A binder for this site on OpuAA, the ATP-binding protein of a bacterial glycine betaine transporter, has to cover hydrophobic side chains on a helix and its neighboring loops while accommodating arginines and acidic residues close by. The design here is a 65-residue minibinder that meets this surface with its second and third helices. All structures are modeled, so every effect on binding is a prediction rather than a measurement.

Target sequence: MDEPLVSVTNLSVSSPRGTLLEGVSFEVRRGEIVVIVGASGSGKSTLMKHLIGLREPVAGTVRIGGRDLFAGGEAARAQIMRQFGVLYQSAALLGSLTVIENVLLPLEEHAALPAEVRTAVARRKLATVGLAGFEGRMPGSLSGGERKRIGLARALALDPPLLFLDEPSAGLDPVTSAGLDRLILDLRRHLGTTMVIVTHELDSIFDIADRALVLRGRRLVADAAPREIARSHADPWVREFFTRSGTRAAAGGP

Starting binder, the initial lead: MELDEMEKYANNKKLKLLYRILKEIEDDPDKSEEDEEIYDILMKYFKKEVKKEMKKFDGDGDDDE

Modelled complex:
Amino acid sequence: MDEPLVSVTNLSVSSPRGTLLEGVSFEVRRGEIVVIVGASGSGKSTLMKHLIGLREPVAGTVRIGGRDLFAGGEAARAQIMRQFGVLYQSAALLGSLTVIENVLLPLEEHAALPAEVRTAVARRKLATVGLAGFEGRMPGSLSGGERKRIGLARALALDPPLLFLDEPSAGLDPVTSAGLDRLILDLRRHLGTTMVIVTHELDSIFDIADRALVLRGRRLVADAAPREIARSHADPWVREFFTRSGTRAAAGGP
Amino acid sequence: MELDEMEKYANNKKLKLLYRILKEIEDDPDKSEEDEEIYDILMKYFKKEVKKEMKKFDGDGDDDE
């Protein structure tokens, strides 16, 4: 019996403007790629903040590796957060630091390793994302796709079993986005990495996701393989959301 | 001692991190010269730390120092 790596129970999420989500429950098992989708304003980004420990829920729990993210105080939460890496939508690289210095940040903060060893680890993580040789570059000199890959290398720095990816393909052209999707699949295949991805990019979902979680009306309304949702979900709006040509045509043609 | 035999002594987060990277490089048929350089740096440190863990874990070979 496999214990879930992420377990969300009866989660309620608010903003200053009101309730965004209520009663959200789901689990993520090791090795899965799970995608969270919904229309703009559905609460996807706020849900991600709760999952990664940046915002405490008004109700419900988030468990990572069986541990409640908010039960044990700030120090316990920090320890749990080392079990996962995060790729932010903007990549969130520090512009005053070189590429390798950005990748080194988690290692310098959390790994009890000599400096030479930390550097070798960071160099390997750059190679993993296809950017060997970029060590001395500055983020301002990089394309959007390159910055995303550096952010991913940093997220992988401590070899976490779990990654949270916030809109990883946003703002990227189709070729660059496809390359990132392939990298995501390679990470799962070769490293067994579990991934939770927030996105609205429908083309990637069918290529990479084992399951999709659909947010609508402040609730989780679907949790199944993307093709299964598209074929047979009871709510026609949900099915049409996942019908690649029809969903986009339906959104444009009310 | 082969990398696979050292795995059981990689009993903390830092050693598990190093083991996975070393194994990944070792299993890569297309590894680069840079990967080999990285491997050598990491393996040197990894072997040193594994020896410390072997003395604690097995209790053999260190009794007569």
């Amino acid at each position: 019996m496999d214990e879930p790596l992420v377990s969300v129970t009866n989660l309620s999420v608010s903003s200053p403007r009101g309730t965004l989500l209520e009663g959200v429950s789901f689990e993520v098992r090791r090795g899965e790629i799970v995608v969270i989708v919904g229309a703009s304003g559905s609460g996807k980004s706020t849900l991600m903040k709760h999952l990664i420990g940046l915002r405490e829920p008004v109700a419900g729990t988030v468990r990572i590796g069986g541990r409640d993210l908010f039960a044990g105080g700030e120090a316990a939460r920090a320890q749990i957060m080392r079990q996962f890496g995060v790729l932010y939508q903007s990549a969130a690289l520090l512009g005053s630091l070189t590429v390798i210095e950005n990748v080194l940040l988690p290692l310098e903060e959390h790994a009890a390793l000599p400096a030479e060893v930390r550097t070798a680890v960071a160099r390997r993580k750059l190679a993993t994302v296809g950017l060997a040789g970029f060590e001395g570059r500055m983020p301002g000199s990089l394309s959007g796709g390159e910055r995303k890959r550096i952010g991913l290398a940093r997220a992988l720095a401590l070899d976490p079993p779990l990654l949270f990816l916030d809109e990883p393909s946003a703002g990227l052209d189709p070729v660059t986005s496809a390359g990132l999707d392939r990298l995501i699949l390679d990470l799962r295949r070769h490293l067994g990495t579990t991934m939770v991805i927030v996105t609205h990019e429908l083309d990637s979902i069918f290529d990479i996701a084992d399951r999709a979680l659909v947010l609508r009306g402040r609730r989780l309304v679907a949790d199944a393989a993307p093709r299964e949702i598209a074929r047979s979900h009871a709510d026609p709006w949900v099915r049409e959301f996942f019908t690649r040509s029809g969903t986009r045509a339906a959104a444009g043609g009310p | 001692m082969e990398l696979d035999e050292m795995e059981k002594y990689a009993n903390n987060k830092k050693l598990k991190l190093l083991y996975r990277i070393l194994k990944e490089i070792e299993d890569d048929p297309d590894k680069s010269e840079e990967d080999e350089e990285i491997y050598d740096i990491l393996m040197k440190y990894f072997k040193k730390e594994v020896k410390k863990e072997m003395k604690k874990f097995d209790g053999d070979g260190d009794d007569d120092e």

The first mutant changes binder Leu18 to Lys. The leucine, in helix 2, rests against target Val117. This variant is predicted to bind far less tightly than the current lead. No reliable bound arrangement emerges, probably because a charge is poorly accommodated on this hydrophobic patch.

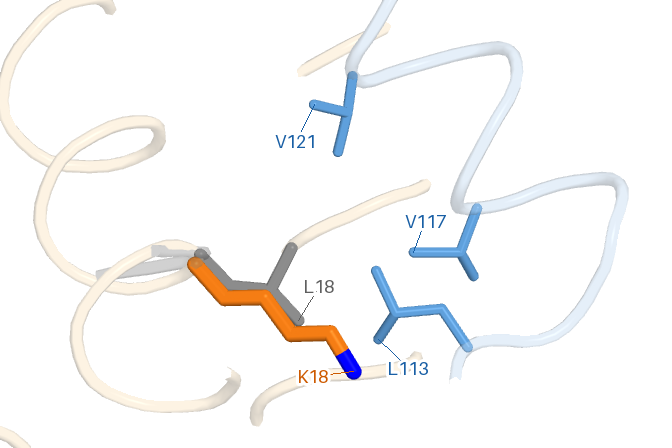
Leu18 to Lys, overlaid on the earlier design's pose near Leu113, Val117 and Val121, with the old side chain gray, the new one orange and target residues blue. Throughout, dashed lines are the polar contacts of just the one model drawn; the description keeps to bonds found in a majority of the models.

Binder Leu17, also in helix 2, lies against target Leu158 and Asp159. If Leu17 is changed to Ile, the binder is expected to bind about equally well. Isoleucine keeps only the Leu158 contact, while binder Lys13 gains hydrogen bonds to the backbone of Leu158 and Asp159. Loss and gain may offset each other.

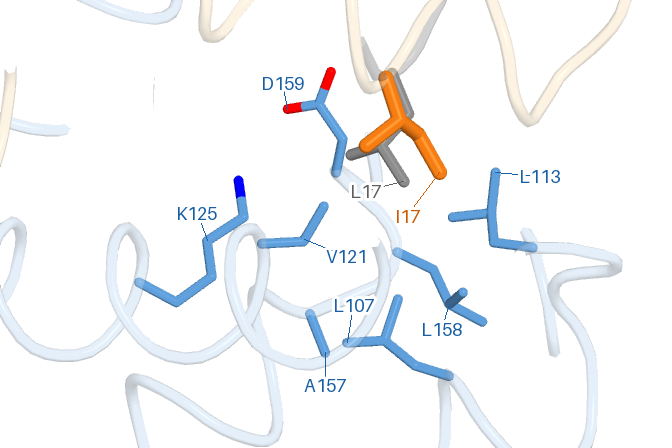
Leu17 to Ile, with target residues including Val121, Leu158 and Asp159.

Further along helix 2, binder Glu24 forms a salt bridge with target Arg124 and touches Leu191. After Glu24 to Thr, computed affinity stays about level with the current lead. Threonine only grazes those residues, which suggests that the glutamate's contacts add little net stability.

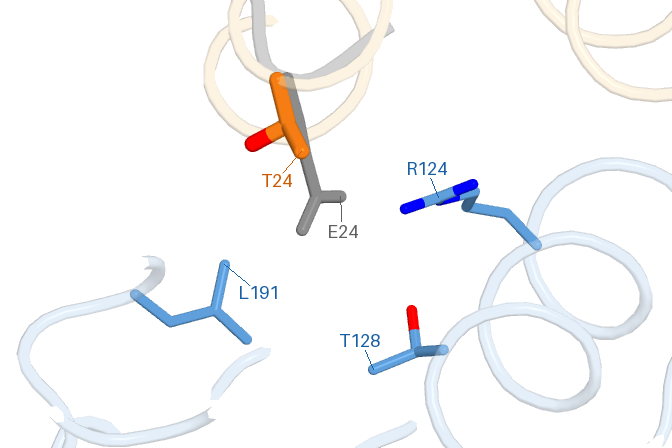
Glu24 to Thr, with target Arg124, Thr128 and Leu191.

The next replacement is Glu37 to Trp in binder helix 3, where the glutamate pairs with target Arg123. The variant is predicted to bind less avidly than the current lead. Tryptophan leans on Arg123, binder Glu34 stops packing against that arginine, and binder Arg20 gains contact with target Leu191. The ring seems a poor substitute for a complementary charge.

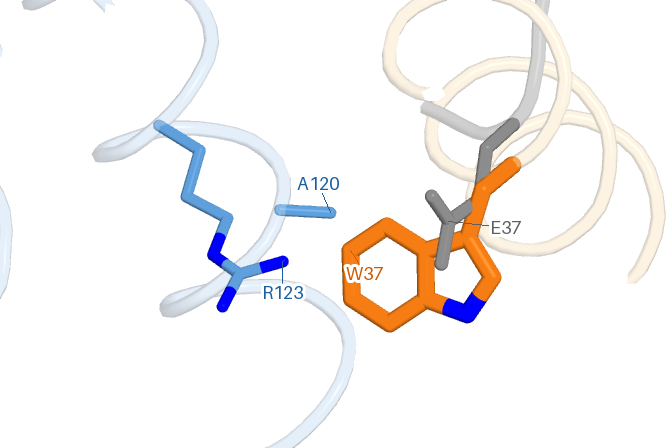
Glu37 to Trp, with target Ala120 and Arg123.

Binder Asp35, in helix 3, makes a salt bridge with target Arg124. Changing Asp35 to Gln is predicted to strongly disfavor complex formation. Glutamine hardly reaches target Arg124 and Ala127. Again binder Glu34 loses its packing on Arg123, and binder Arg20 picks up Leu191. A longer, neutral amide apparently cannot stand in for the short carboxylate.

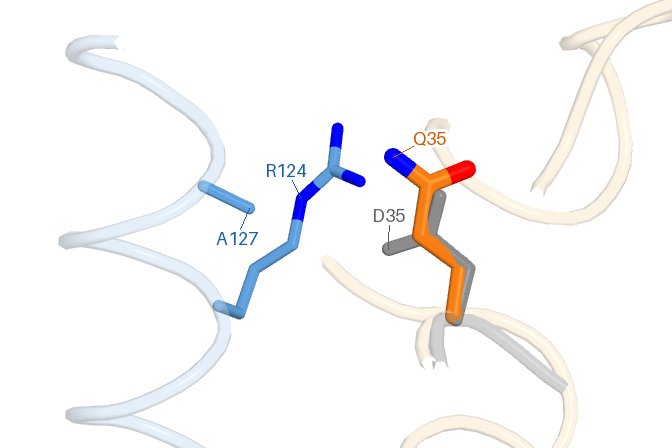
Asp35 to Gln, with target Arg124 and Ala127.

Another mutant takes the same partner of target Arg124 and changes binder Asp35 to Tyr. Predicted binding is far down against the current lead, and the binder finds no convincing placement. Both replacements at this position remove the charge and add bulk, so either could be responsible.

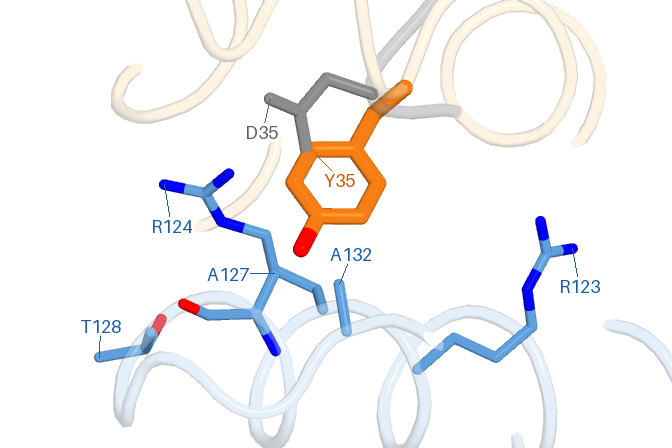
Asp35 to Tyr, overlaid on the earlier design's pose near target Arg123, Arg124 and Ala127.

Binder Arg20, in helix 2, packs against target Asp159, forms a salt bridge with it and hydrogen bonds to the backbone of Leu191. The Arg20 to Asn variant is predicted to bind more tightly and becomes the current lead. Asparagine makes just a hydrogen bond to Asp159, and binder Leu17 loses contact with target Leu158. These contacts do not explain the gain, though a shorter side chain may cost less to hold in place.

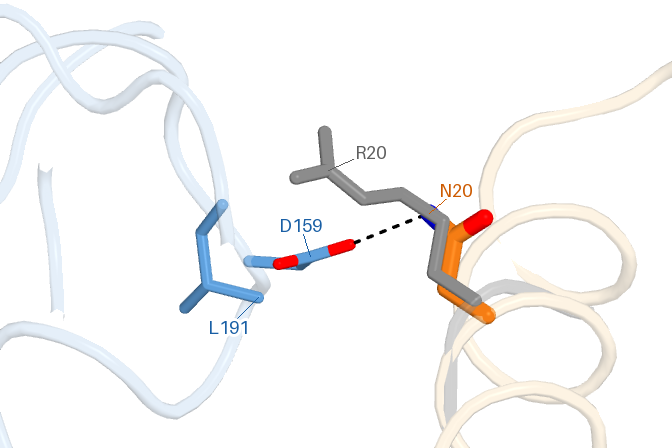
Arg20 to Asn, with target Asp159 and Leu191.

In this lead, binder Lys14 of helix 2 touches target Leu113 and hydrogen bonds to the backbone of Ala112. If Lys14 is changed to Asp, the binder is expected to bind better, so this replacement is carried forward alongside Asn20. Aspartate also hydrogen bonds to that backbone and nestles against Ala111, Ala112 and Leu113, while binder Leu17 regains target Leu158. The compact side chain plausibly fits this loop more closely.

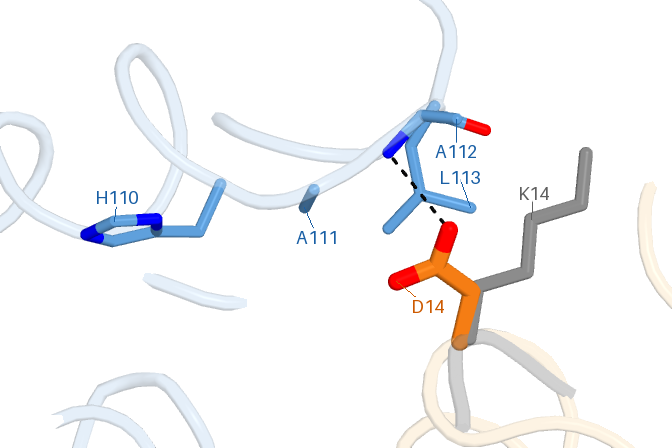
Lys14 to Asp, with target His110, Ala111, Ala112 and Leu113.

Binder Lys31 sits in the loop between helices 2 and 3, without lasting target contact. After Lys31 to Pro, modeled affinity is on a par with the current lead. Proline makes no lasting contact either, and the loop appears to tolerate its rigidity.

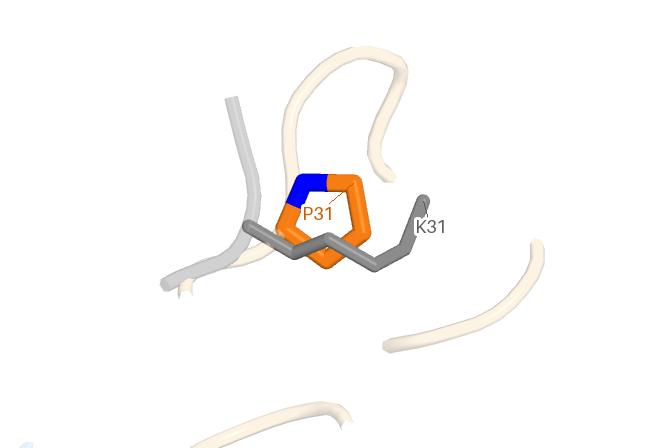
Lys31 to Pro, with no target residue close enough to draw.

The next mutant changes binder Glu24 to Ile, at the position that touches target Arg124 and Leu191. It is expected to bind about as well as the current lead. Isoleucine merely brushes Leu191, again suggesting that this salt bridge is dispensable.

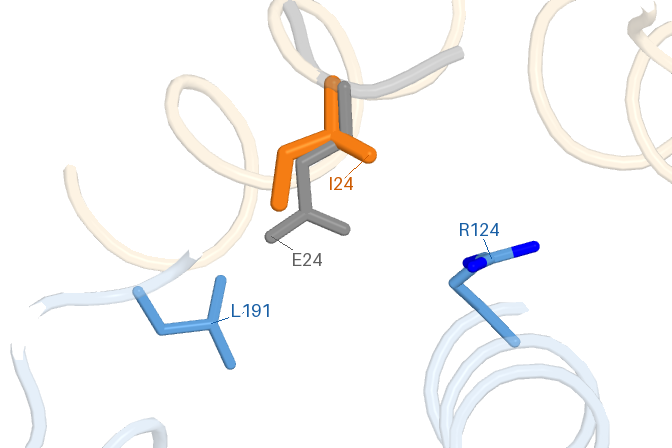
Glu24 to Ile, with target Arg124 and Leu191.

Binder Glu34, in helix 3, packs and pairs with target Arg123 but also lies near the like charge of target Glu135. Changing Glu34 to Ser is predicted to leave complex formation largely unaffected. Serine hydrogen bonds to Arg123. That bond, together with relief from the repulsion, may make up for the lost salt bridge.

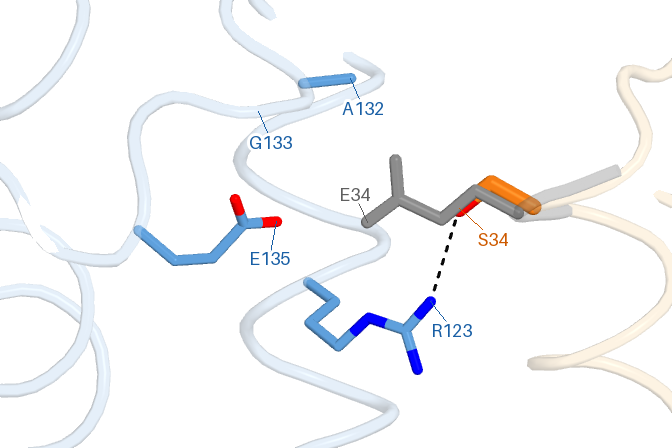
Glu34 to Ser, with target Arg123, Ala132, Gly133 and Glu135.

Binder Lys55 lies well along helix 3 and has no persistent target partner. With Lys55 to Arg, predicted binding is essentially flat against the current lead. Arginine preserves the charge and likewise finds no partner, so the interface presumably feels little difference.

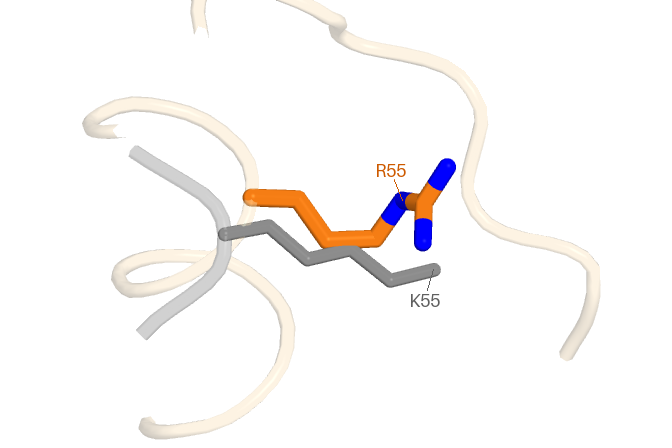
Lys55 to Arg, with no target residue close enough to draw.

A further replacement beside target Arg124 and Leu191 is binder Glu24 to Leu. This variant is predicted to bind about as tightly as the current lead. Leucine does settle against Leu191, but hydrophobic contact here seems to offer no advantage over the glutamate.

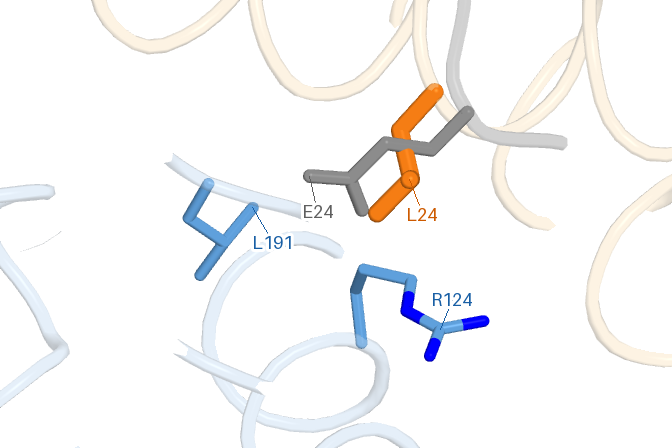
Glu24 to Leu, with target Arg124 and Leu191.

Binder Tyr45, in helix 3, covers target Leu113, Pro114 and Val117. If Tyr45 is changed to Arg, the binder is expected to bind far worse. Arginine reaches Pro114 and Val117 but not Leu113. Binder Leu18 also loses Val117, although binder Leu42 gains target Val121. A flexible, charged side chain probably unsettles the hydrophobic cluster that the ring helps to close.

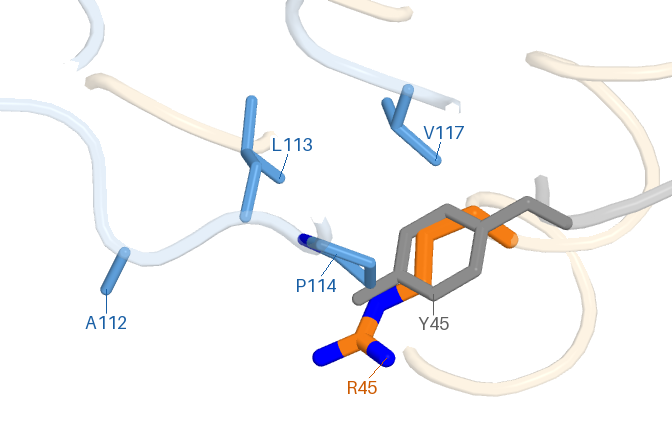
Tyr45 to Arg, with target Ala112, Leu113, Pro114 and Val117.

Changing binder Glu24 to Ala shortens the side chain that meets target Arg124 and Leu191 to a methyl group. Computed affinity remains about equal to that of the current lead. Alanine scarcely contacts Arg124, implying that size matters little here.

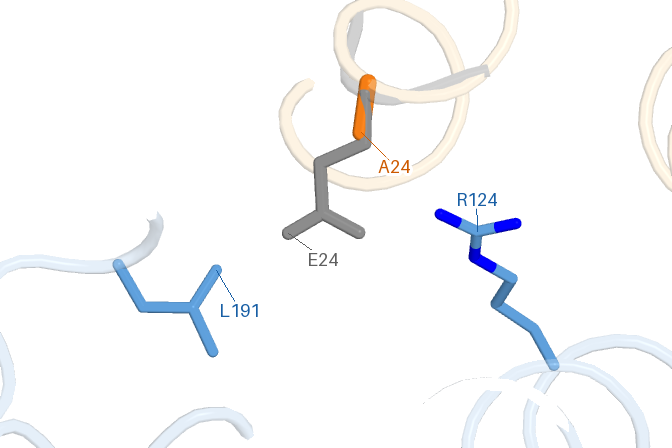
Glu24 to Ala, with target Arg124 and Leu191.

Changing binder Glu24 to Gly removes that side chain altogether. The variant is expected to bind about as well as the current lead. Glycine has only marginal contact with target Arg124, which may be adequately served by binder Asp35, Ile21, Ile25 and Ile38.

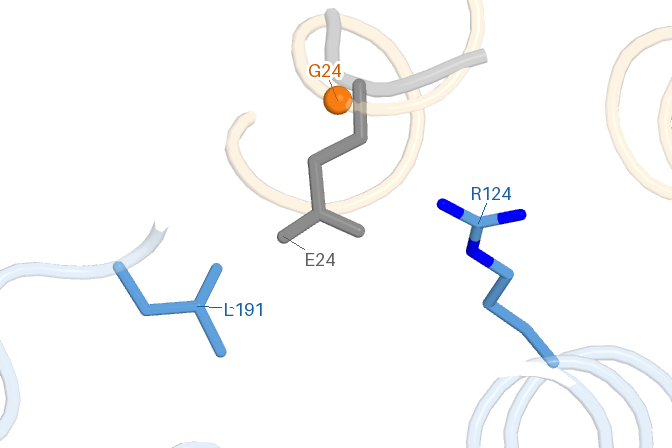
Glu24 to Gly, with target Arg124 and Leu191.

The best design overall carries Arg20 to Asn and Lys14 to Asp. It has a confidently modeled interface and is predicted to bind far better than the starting binder.

Final sequence: MELDEMEKYANNKDLKLLYNILKEIEDDPDKSEEDEEIYDILMKYFKKEVKKEMKKFDGDGDDDE

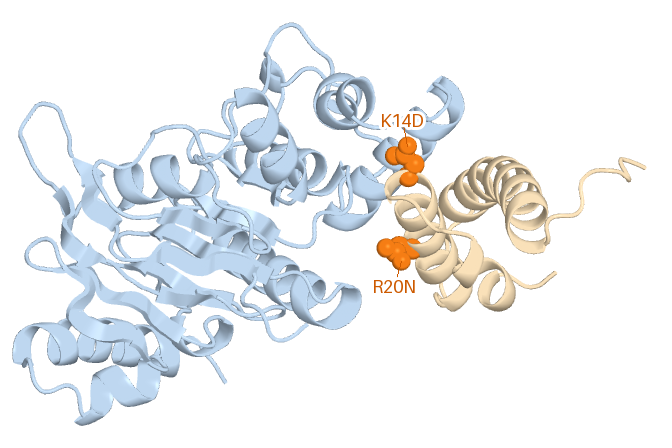
The whole final complex, with the target pale blue, the binder pale orange and the side chains that differ from the start as orange spheres.

The predictions favor a hydrophobic center, with binder Leu18 and Tyr45 over target Leu113 and Val117. Binder Leu17, Ile21, Ile25, Ile38, Ile41 and Leu42 extend this packing, though among them only position 17 is tested, and it also accepts isoleucine. Around that center, the models favor Asp35 facing target Arg124 and Glu37 facing target Arg123, along with short polar side chains on helix 2: Asp14 against the target's Ala111 to Leu113 loop and Asn20 against target Asp159.

Binder position 24 accepts every replacement tried, position 34 accepts serine, and the replacements at 31 and 55 make little predicted difference. The changes to avoid are a positive charge at binder position 18 or 45, and a larger neutral side chain in place of Asp35 or Glu37.